# Designing an antibody against a Chloroflexota ferredoxin subunit

A loop histidine, able both to form hydrogen bonds and to offer a flat ring to its neighbours, is the most distinctive residue of this site. It belongs to our target, the 3-phenylpropionate/trans-cinnamate dioxygenase ferredoxin subunit from Chloroflexota.

Target sequence: MTEFIKAADLSDIREGKLYPVDIDGEPVCLTKIDGTIYAFSDNCTHISGPLNRGELDGCVITCPLHGARFDITNGKVLRGPARYDLITFPVKIEENSVLVGLPDDE

Starting antibody Fv: VH: EVQLVQSGAEVKKPGSSVKVSCKASGGTSNKYSISWVRQAPGQGLEWMGGIVPFLDMTNYAQKFQGRVTITADESTSTAYMELSSLRSEDTAVYYCARIDFDPDDIMIWGQGTLVTVSS VL: NFMLTQPHSVSESPGKTVTISCTRSSGDIGIKYVYWYQQRPGSAPTTVIYRDDERPSGVPDRFSGSIDSSSNSASLTISGLKTEDEADYYCQSYGNNVLLLVFGGGTKLTVL

The predicted pose of the binder on its target:
């Protein structure tokens, strides 16, 4: 079951900037690319490197540890050493609220 | 190849503190993590916390929050773990473990430091 | 926020094959790499498998790792068992932070 939780105010999310947030223990990174809000796990699928400390170039995020790369629009791993796709999350915008859909896995 | 040499065994009284050192040698980079893991007699591995100096990151296990401090001195290639308010339950072998992020993620372990807390 | 569960002990005869399981309590096992460590008595742990299924230089190819998504588990398999393989074995994965190491409880392997 997907539960949508408020993660941030829309006005705080700036074009091309990484906005880390913790949602019920889930480290999530938000960003805005060409007006669209994307939400993805802040954890590199290699050894949980902090993606918010990495480099965003268009829709490609590069992990600061070993340089693994991911497409933030669909999570696809683009370059190792990571082999697993990045978790991405659905986003809803309600007024000035950015809501992120998290799976209920308890 | 990186090698880790830890400080020697210590015998401590309850209520005191211990500071264990972990010195790295061999061609090390500045992009690394140091983790501290302890093992009580006959028990498994217990993560205590760690540090990633170049990202200014530390993280501590909730069990040790407020009692443990982990630091690194890059000029001497030495990491430290200080555990305060020692109890008999803190008797364990304390390991440091290191990953150099370039080139890989193979964890290298120090030889371990026995800390005995006895009344 | 998860646990890794291993059998407490396993035993097998020299020359045979043993498999040690490592089951993740929540979340998909396949979202993070699993690592395996060997610890002989009185010694520090050493890595025998990294990134689910890769061997460091010097580790014999009779050590192998695998992931089973259907049981949400990782496995360490040791074929052609030798008496020097008698040790404790730990699986490990990463939590929500590069520094957060989650270890399994360990498995004592006895070679009879």
């Amino acid at each position: 079951m997907t539960e949508f939780i408020k993660a941030a105010d829309l006005s705080d999310i700036r074009e091309g900037k990484l906005y880390p947030v913790d949602i019920d223990g889930e480290p999530v990174c938000l960003t805005k690319i060409d007006g669209t809000i994307y939400a993805f796990s802040d954890n590199c699928t290699h050894i949980s490197g902090p993606l918010n400390r990495g480099e965003l170039d268009g829709c490609v995020i590069t992990c600061p540890l070993h340089g693994a790369r991911f497409d933030i629009t669909n999570g696809k791993v683009l370059r190792g050493p990571a082999r697993y796709d990045l978790i991405t999350f659905p986003v809803k915008i309600e007024e000035n609220s950015v809501l992120v859909g998290l799976p209920d896995d308890e | 190849e990186v090698q880790l040499v830890q400080s020697g065994a210590e015998v401590k009284k309850p209520g005191s503190s211990v500071k264990v050192s972990c010195k790295a040698s061999g061609g090390t980079s500045n992009k690394y993590s140091i983790s501290w893991v302890r093992q009580a007699p006959g028990q498994g591995l217990e993560w205590m916390g760690g540090i990633v100096p170049f990202l200014d990151m530390t993280n501590y296990a909730q069990k040790f929050q407020g009692r443990v401090t982990i630091t690194a001195d890059e000029s001497t290639s030495t990491a430290y773990m200080e555990l305060s308010s020692l109890r008999s339950e803190d008797t364990a072998v304390y390991y440091c473990a290191r990953i150099d992020f370039d080139p890989d993620d193979i964890m290298i372990w120090g030889q371990g430091t026995l800390v005995t807390v006895s009344s | 926020n998860f646990m890794l569960t291993q059998p407490h002990s396993v035993s097998e005869s020299p020359g045979k094959t043993v498999t040690i399981s490592c089951t993740r309590s929540s979340g998909d096992i396949g979202i993070k790499y699993v690592y395996w460590y060997q610890q002989r008595p009185g010694s520090a742990p050493t890595t025998v498998i990294y990134r689910d299924d890769e061997r460091p230089s010097g580790v014999p190819d009779r050590f192998s790792g695998s992931i089973d998504s259907s049981s949400n588990s990782a496995s360490l398999t040791i074929s052609g068992l030798k008496t020097e393989d008698e040790a404790d074995y730990y699986c490990q994965s990463y939590g929500n932070n590069v520094l957060l190491l989650v270890f399994g409880g360990g498995t004592k392997l006895t070679v009879l």

Every structure here, and every verdict on whether binding rises, falls or holds, is computed rather than measured. Binder residues carry H: or L: for the heavy or light chain and are numbered sequentially along each. Target residues have no prefix.

At the start, CDR-H3 meets H46, I47, L65 and H66, while CDR-H2 reaches P50, R53 and L65. The light chain lies mainly along H46 to S48 and P81 to Y84.

## Design 1

Q: What is the predicted effect on binding of F to I at position H:101 with G to T at position L:95?

A: Strongly negative. Originally, H:F101 rests against I47, L65 and H66, and the backbone of L:G95 hydrogen-bonds to S48. The variant has no reliable pose, so lost aromatic packing and crowding at the glycine are only possible explanations. We keep the starting design.

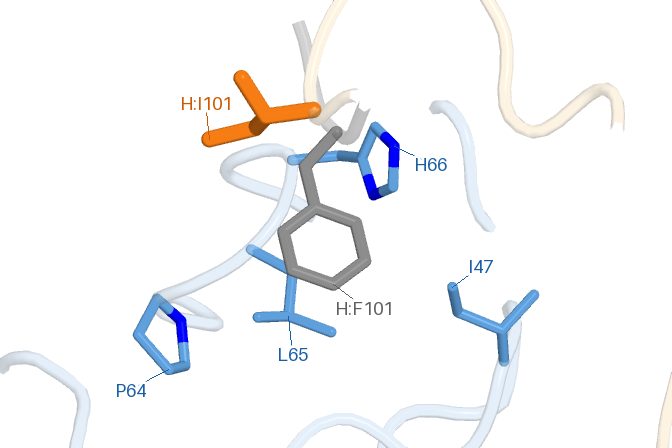
F to I at position H:101, overlaid on the earlier pose, with the old side chain gray, the new one orange, and target I47, P64, L65 and H66 blue. The close-ups each come from a single predicted structure, whose polar contacts are dashed; only those that persist from model to model count as bonds in the text.

## Design 2

Q: With F to I at position H:101 and D to L at position H:105, would the modelled complex be more or less stable?

A: Much less stable. Leucine cannot reproduce the side-chain hydrogen bond from H:D105 to H46, and the ring at H:101 is again missing. Either could matter, but the variant cannot be placed with confidence. The starting design stays.

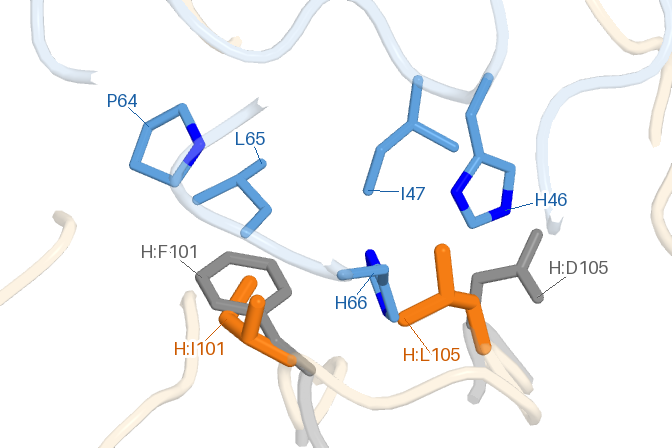
F to I at position H:101 and D to L at position H:105, overlaid on the earlier pose beside H46, I47, L65 and H66.

## Design 3

Q: If Y to L at position L:33 and R to Y at position L:51 were the only differences, would binding remain the same?

A: No, it is predicted to increase. L:Y33 hydrogen-bonds to P81 and R83. Leucine gives that up, but pairs its backbone with that of H46 and touches I47. L:Y51 preserves the arginine's hydrogen bonds and also leans on H46. Elsewhere, H:D105 moves from H46 to H66, and L:D52 loses its salt bridge to R83.

A closer light-chain fit around H46 may outweigh the losses. Both substitutions go forward.

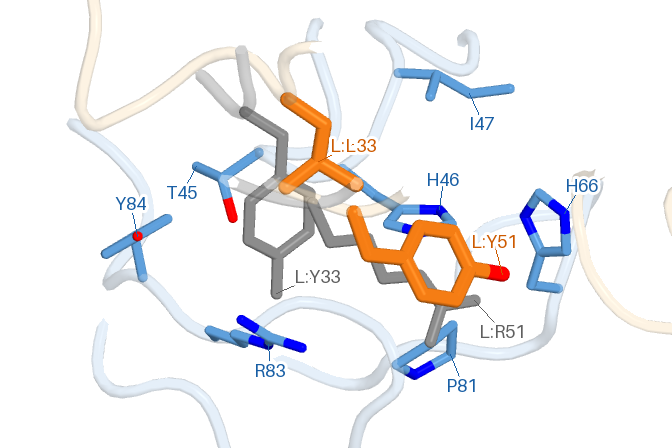
Y to L at position L:33 and R to Y at position L:51, near H46, I47, P81 and R83.

## Design 4

Q: How would binding shift if the binder took on F to R at position H:54 and I to N at position L:31?

A: It is expected to weaken. H:R54 trades a hydrophobic contact with L65 for a hydrogen bond to the P64 backbone, and neighbouring H:L55 leaves P50. L:33 also loses its backbone bond to H46. Position L:31 only grazes the target in either form, so lost CDR-H2 packing is a plausible cause. Neither substitution is kept.

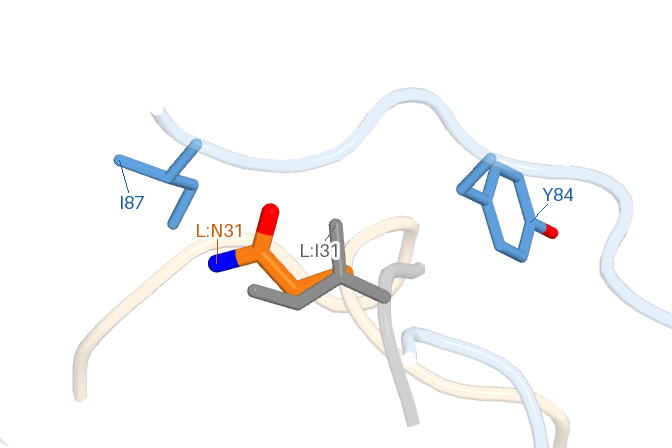
I to N at position L:31, with Y84 and I87.

## Design 5

Q: Does L to M at position L:33 with Y to R at position L:51 retain, exceed or fall short of the predicted binding of the best design so far?

A: It exceeds it. Methionine keeps the backbone bond to H46 and exchanges contact with I47 for A82 and R83. The restored L:R51 lies against P81, and H:D105 returns to H46.

This design differs from the start only at L:33, which isolates methionine's advantage over tyrosine. Its flexible chain may allow backbone pairing with H46 while still reaching the next loop. We carry it forward.

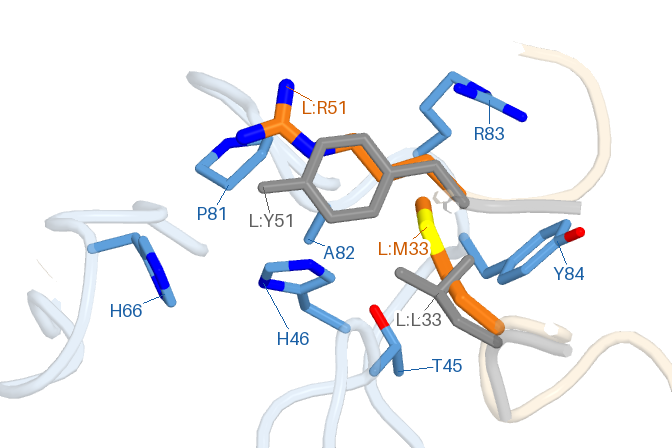
L to M at position L:33 and Y to R at position L:51, among H46, P81, A82 and R83.

## Design 6

Q: Would you expect D to F at position H:105 with N to D at position L:96 to make a better or worse binder?

A: A worse one, by prediction. H:F105 touches H46, H66 and P81 but forfeits the hydrogen bond to H46, as does L:Y35. L:D96 makes a backbone bond to N43 while losing G25 and P27. Added hydrophobic surface apparently fails to repay these losses. Design 5 stands.

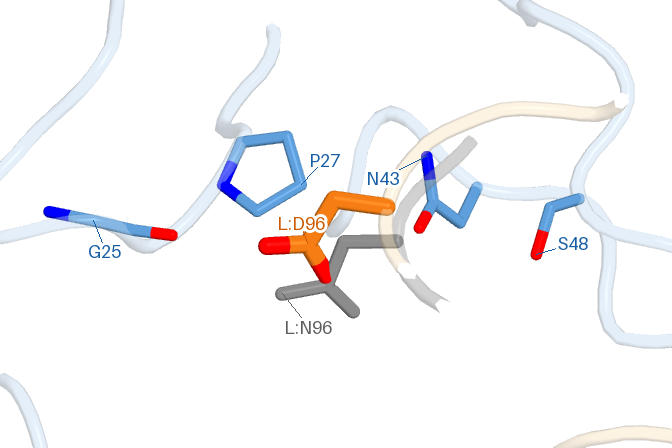
N to D at position L:96, near G25, P27, N43 and S48.

## Design 7

Q: What is the computed effect on binding of L to W at position H:55 with N to V at position L:97?

A: Strongly negative. Beforehand, H:L55 sits against P50 with its backbone bonded to R53, and L:N97 merely brushes N43 and S48. No trustworthy pose emerges afterwards, so contacts cannot explain the drop. Both substitutions are discarded.

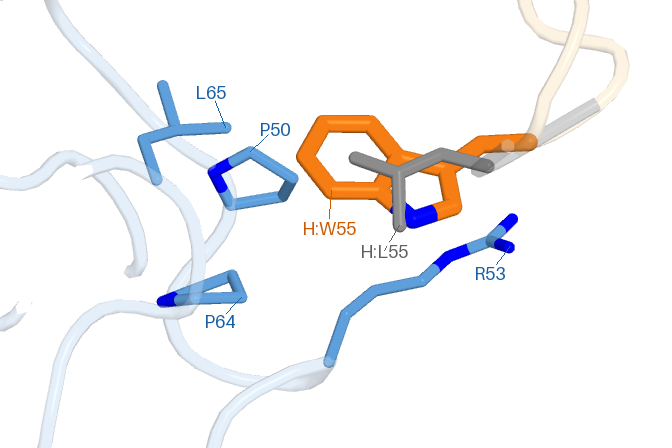
L to W at position H:55, with P50, R53, P64 and L65.

## Design 8

Q: If M to Y at position L:33 and N to D at position L:96 went in, would the complex be more or less stable?

A: Less stable, as modelled. Tyrosine recovers its hydrogen bonds to P81 and R83 but loses the backbone pairing with H46. L:D96 again lacks the bond to the G25 backbone, plausibly because aspartate has no amide to donate it. We stay with design 5.

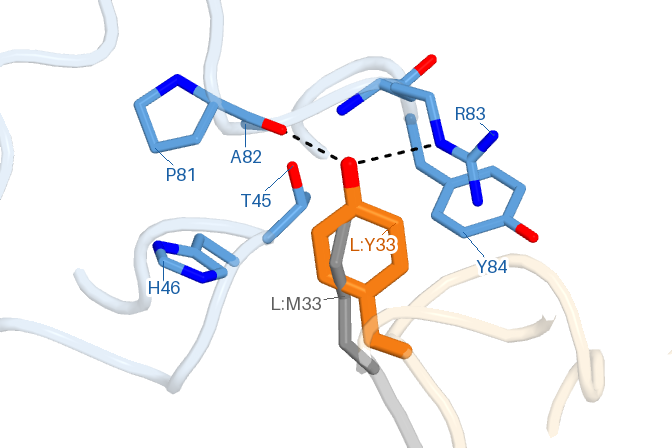
M to Y at position L:33, beside H46, P81, R83 and Y84.

## Design 9

Q: With only M to V at position L:33 and G to P at position L:95, would binding remain the same?

A: No, it is predicted to decrease. Valine holds on to H46 but seems too short for A82 and R83. Proline preserves the backbone bond to S48, though it may constrain the loop. L:Y35 also loses its bond to H46. Neither substitution is adopted.

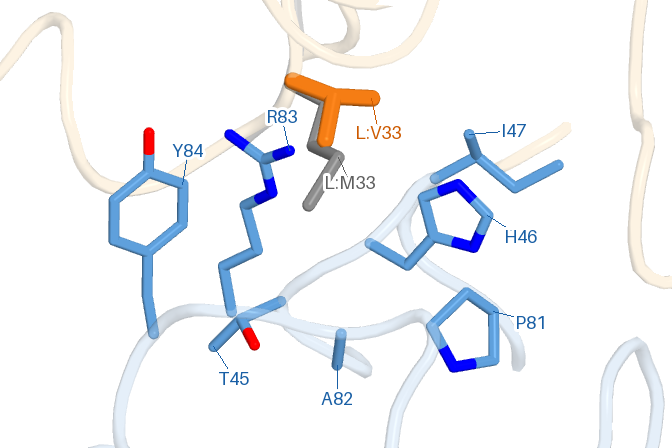
M to V at position L:33, with H46, I47, A82 and R83.

## Design 10

Q: How would binding shift with F to I at position H:54 and M to D at position L:33?

A: It is predicted to weaken greatly. H:I54 loses L65 and finds no lasting partner. L:D33 adds a hydrogen bond to H46 but gives up A82 and R83. Placing a charge where methionine fits may carry a desolvation cost, compounding the missing aromatic contact. Design 5 remains our base.

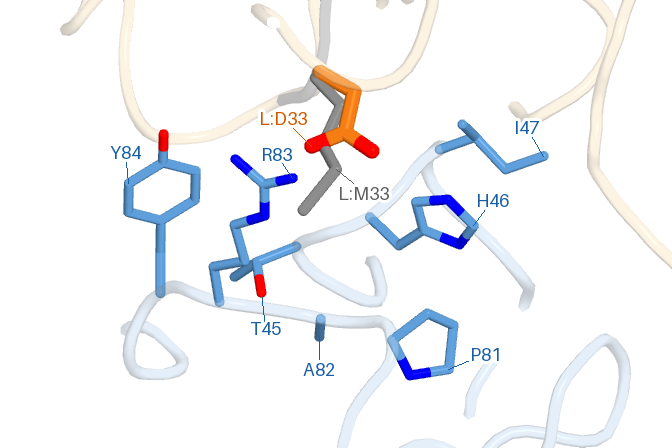
M to D at position L:33, near H46, I47, A82 and R83.

## Design 11

Q: Does K to I at position H:31 with L to E at position H:55 retain, exceed or fall short of design 5's predicted binding?

A: It falls far short. H:K31 only skims P64, whereas H:L55 rests on P50. Glutamate may suit that nonpolar ring poorly, but without a dependable pose this is conjecture. We keep neither substitution.

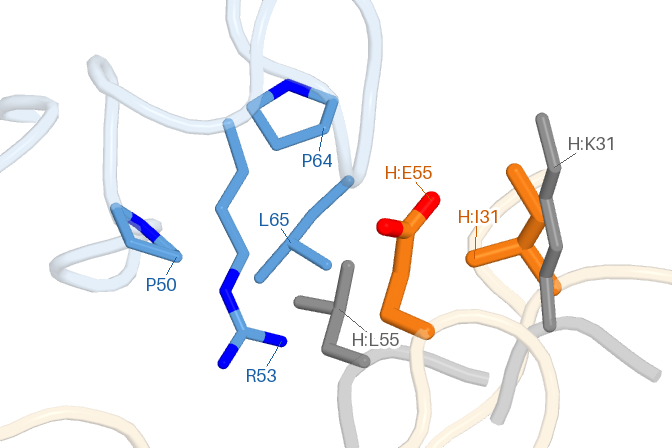
L to E at position H:55 and K to I at position H:31, with P50, R53 and P64.

## Design 12

Q: Can you judge whether M to Y at position H:57 with F to T at position H:101 gives a better or worse binder?

A: A far worse one, as computed. H:Y57 turns a glancing contact with P50 into packing, and H:T101 still touches L65 and H66, so the local contacts hardly explain it. Threonine may cover those residues less fully than phenylalanine. Farther away, L:Y35 and L:N96 lose hydrogen bonds to H46 and G25, respectively. The pair is dropped.

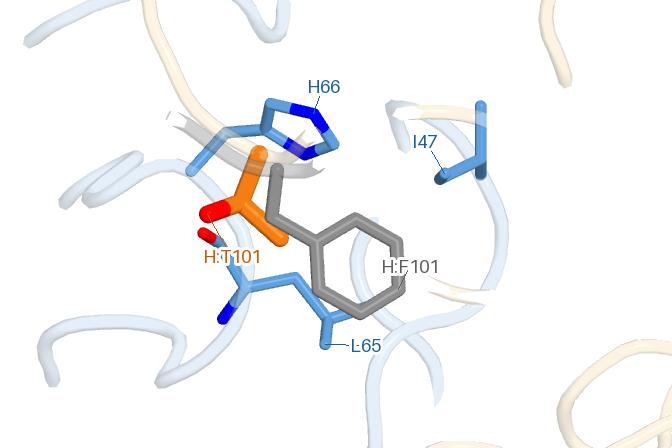
F to T at position H:101, beside I47, L65 and H66.

## Design 13

Q: What is the predicted effect on binding of G to I at position L:30 with Y to I at position L:94?

A: Negative. L:I30 gains packing against Y84, and L:I94 still meets I47, though perhaps less broadly than the tyrosine ring. Meanwhile, H:D105 shifts its packing from H46 to H66. The contacts single out no cause, and design 5 holds.

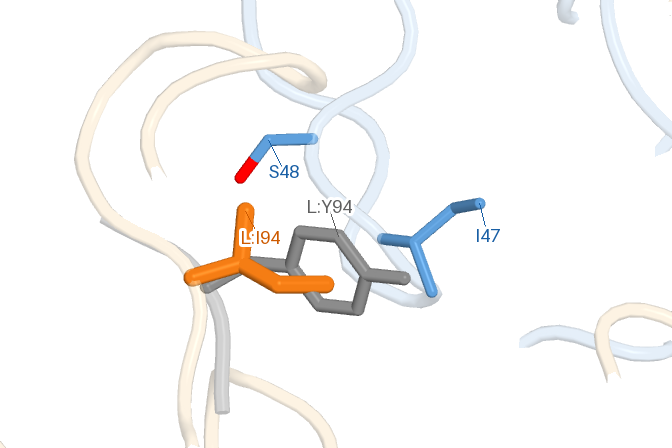
Y to I at position L:94, with I47 and S48.

## Design 14

Q: Would F to W at position H:101 with M to Y at position L:33 make the modelled complex more or less stable?

A: Much less stable. There is no credible pose to inspect. We already know that tyrosine trails methionine at L:33, and tryptophan may be too bulky for phenylalanine's place against L65 and H66. Neither goes forward.

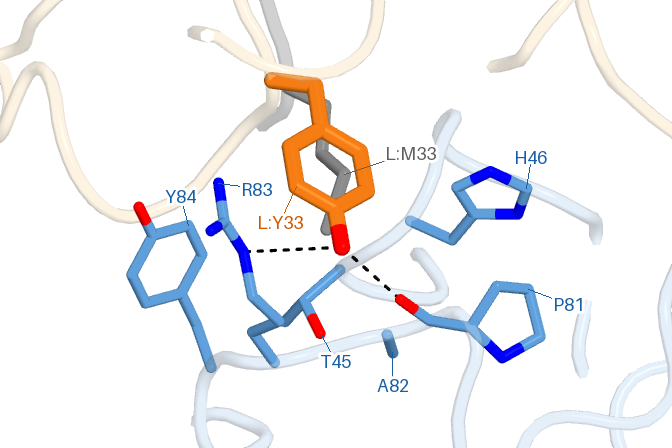
M to Y at position L:33, among H46, P81, A82 and R83.

## Design 15

Q: If I to E at position H:99 and G to S at position L:30 were the only differences from the best design so far, would binding remain the same?

A: No, it is predicted to increase. H:I99 has no consistent partner, whereas glutamate reaches H66 with a hydrogen bond, and H:D104 gives up its backbone bond to that histidine. L:S30 settles against Y84, which glycine only grazes.

A carboxylate is a natural partner for histidine, but the two substitutions arrive together and cannot be credited separately. Both are kept.

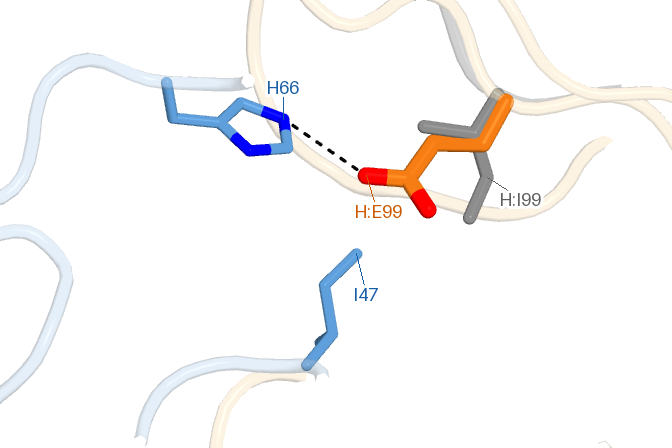
I to E at position H:99, near I47 and H66.

## Design 16

Q: How would binding shift with L to W at position H:55 and R to F at position L:51?

A: It is expected to weaken. Tryptophan spreads across P50, R53, P64 and L65, but the backbone bond to R53 disappears and H:F54 loses L65. L:F51 keeps H46 while releasing P81 and R83. H:E99 also loses its bond to H66, and H:D105 switches its bond from H46 to H66. The new rings seem to displace useful interactions, so we retain design 15.

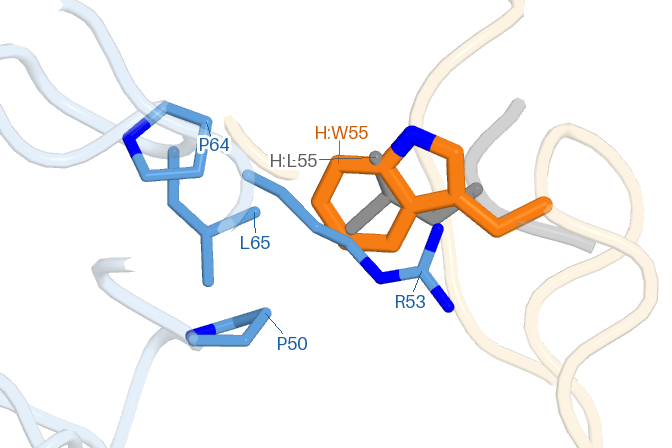
L to W at position H:55, beside P50, R53, P64 and L65.

## Design 17

Q: Would you say F to L at position H:101 with Y to I at position L:94 makes a better or worse binder?

A: A far worse one, by prediction. The substitutions remove the rings that meet L65 and H66 at H:101, and I47 at L:94. Branched aliphatic chains may replace those flat surfaces poorly, although the pose is too uncertain to show it. Both are set aside.

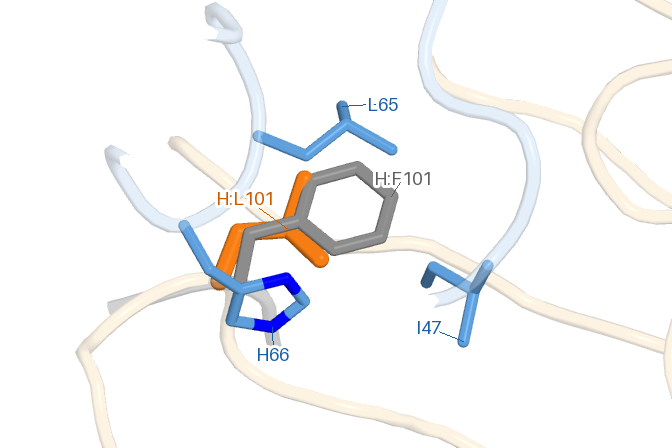
F to L at position H:101, with I47, L65 and H66.

## What this target wants

Design 15 is the best overall. Its predicted binding is far better than that of the start, and its interface is modelled with moderate confidence. It carries I to E at position H:99, G to S at position L:30 and Y to M at position L:33.

Final sequence: VH: EVQLVQSGAEVKKPGSSVKVSCKASGGTSNKYSISWVRQAPGQGLEWMGGIVPFLDMTNYAQKFQGRVTITADESTSTAYMELSSLRSEDTAVYYCAREDFDPDDIMIWGQGTLVTVSS VL: NFMLTQPHSVSESPGKTVTISCTRSSGDISIKMVYWYQQRPGSAPTTVIYRDDERPSGVPDRFSGSIDSSSNSASLTISGLKTEDEADYYCQSYGNNVLLLVFGGGTKLTVL

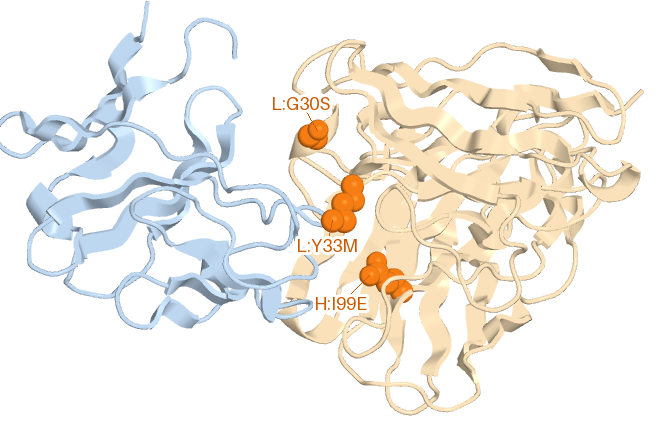
The final complex, with the target pale blue, the binder pale orange and the side chains that differ from the start as orange spheres.

The predictions favor polar partners for the histidines: H:D105 and L:Y35 for H46, and H:E99 for H66. That glutamate is supported only together with the small L:S30 beside Y84. The clearest single preference is for flexible methionine at L:33, which pairs its backbone with H46 while reaching A82 and R83. Nearby, L:R51 lies against H46 and P81, and acidic L:D52, L:D53 and L:E54 form salt bridges with R83, though those acids are never varied.

Over the nonpolar patches, the predictions favor keeping H:F101 and H:F54 on L65, H:L55 on P50 and L:Y94 on I47. They also favor retaining L:G95 beside S48 and the amide of L:N96 beside G25.

Above all, they argue against replacing H:F101: every design that does so fares far worse, although each carries a second substitution. With the same caveat, they disfavor charge at H:54, H:55, L:33 or L:96, extra bulk at H:55, and hydrophobic replacements for H:D105.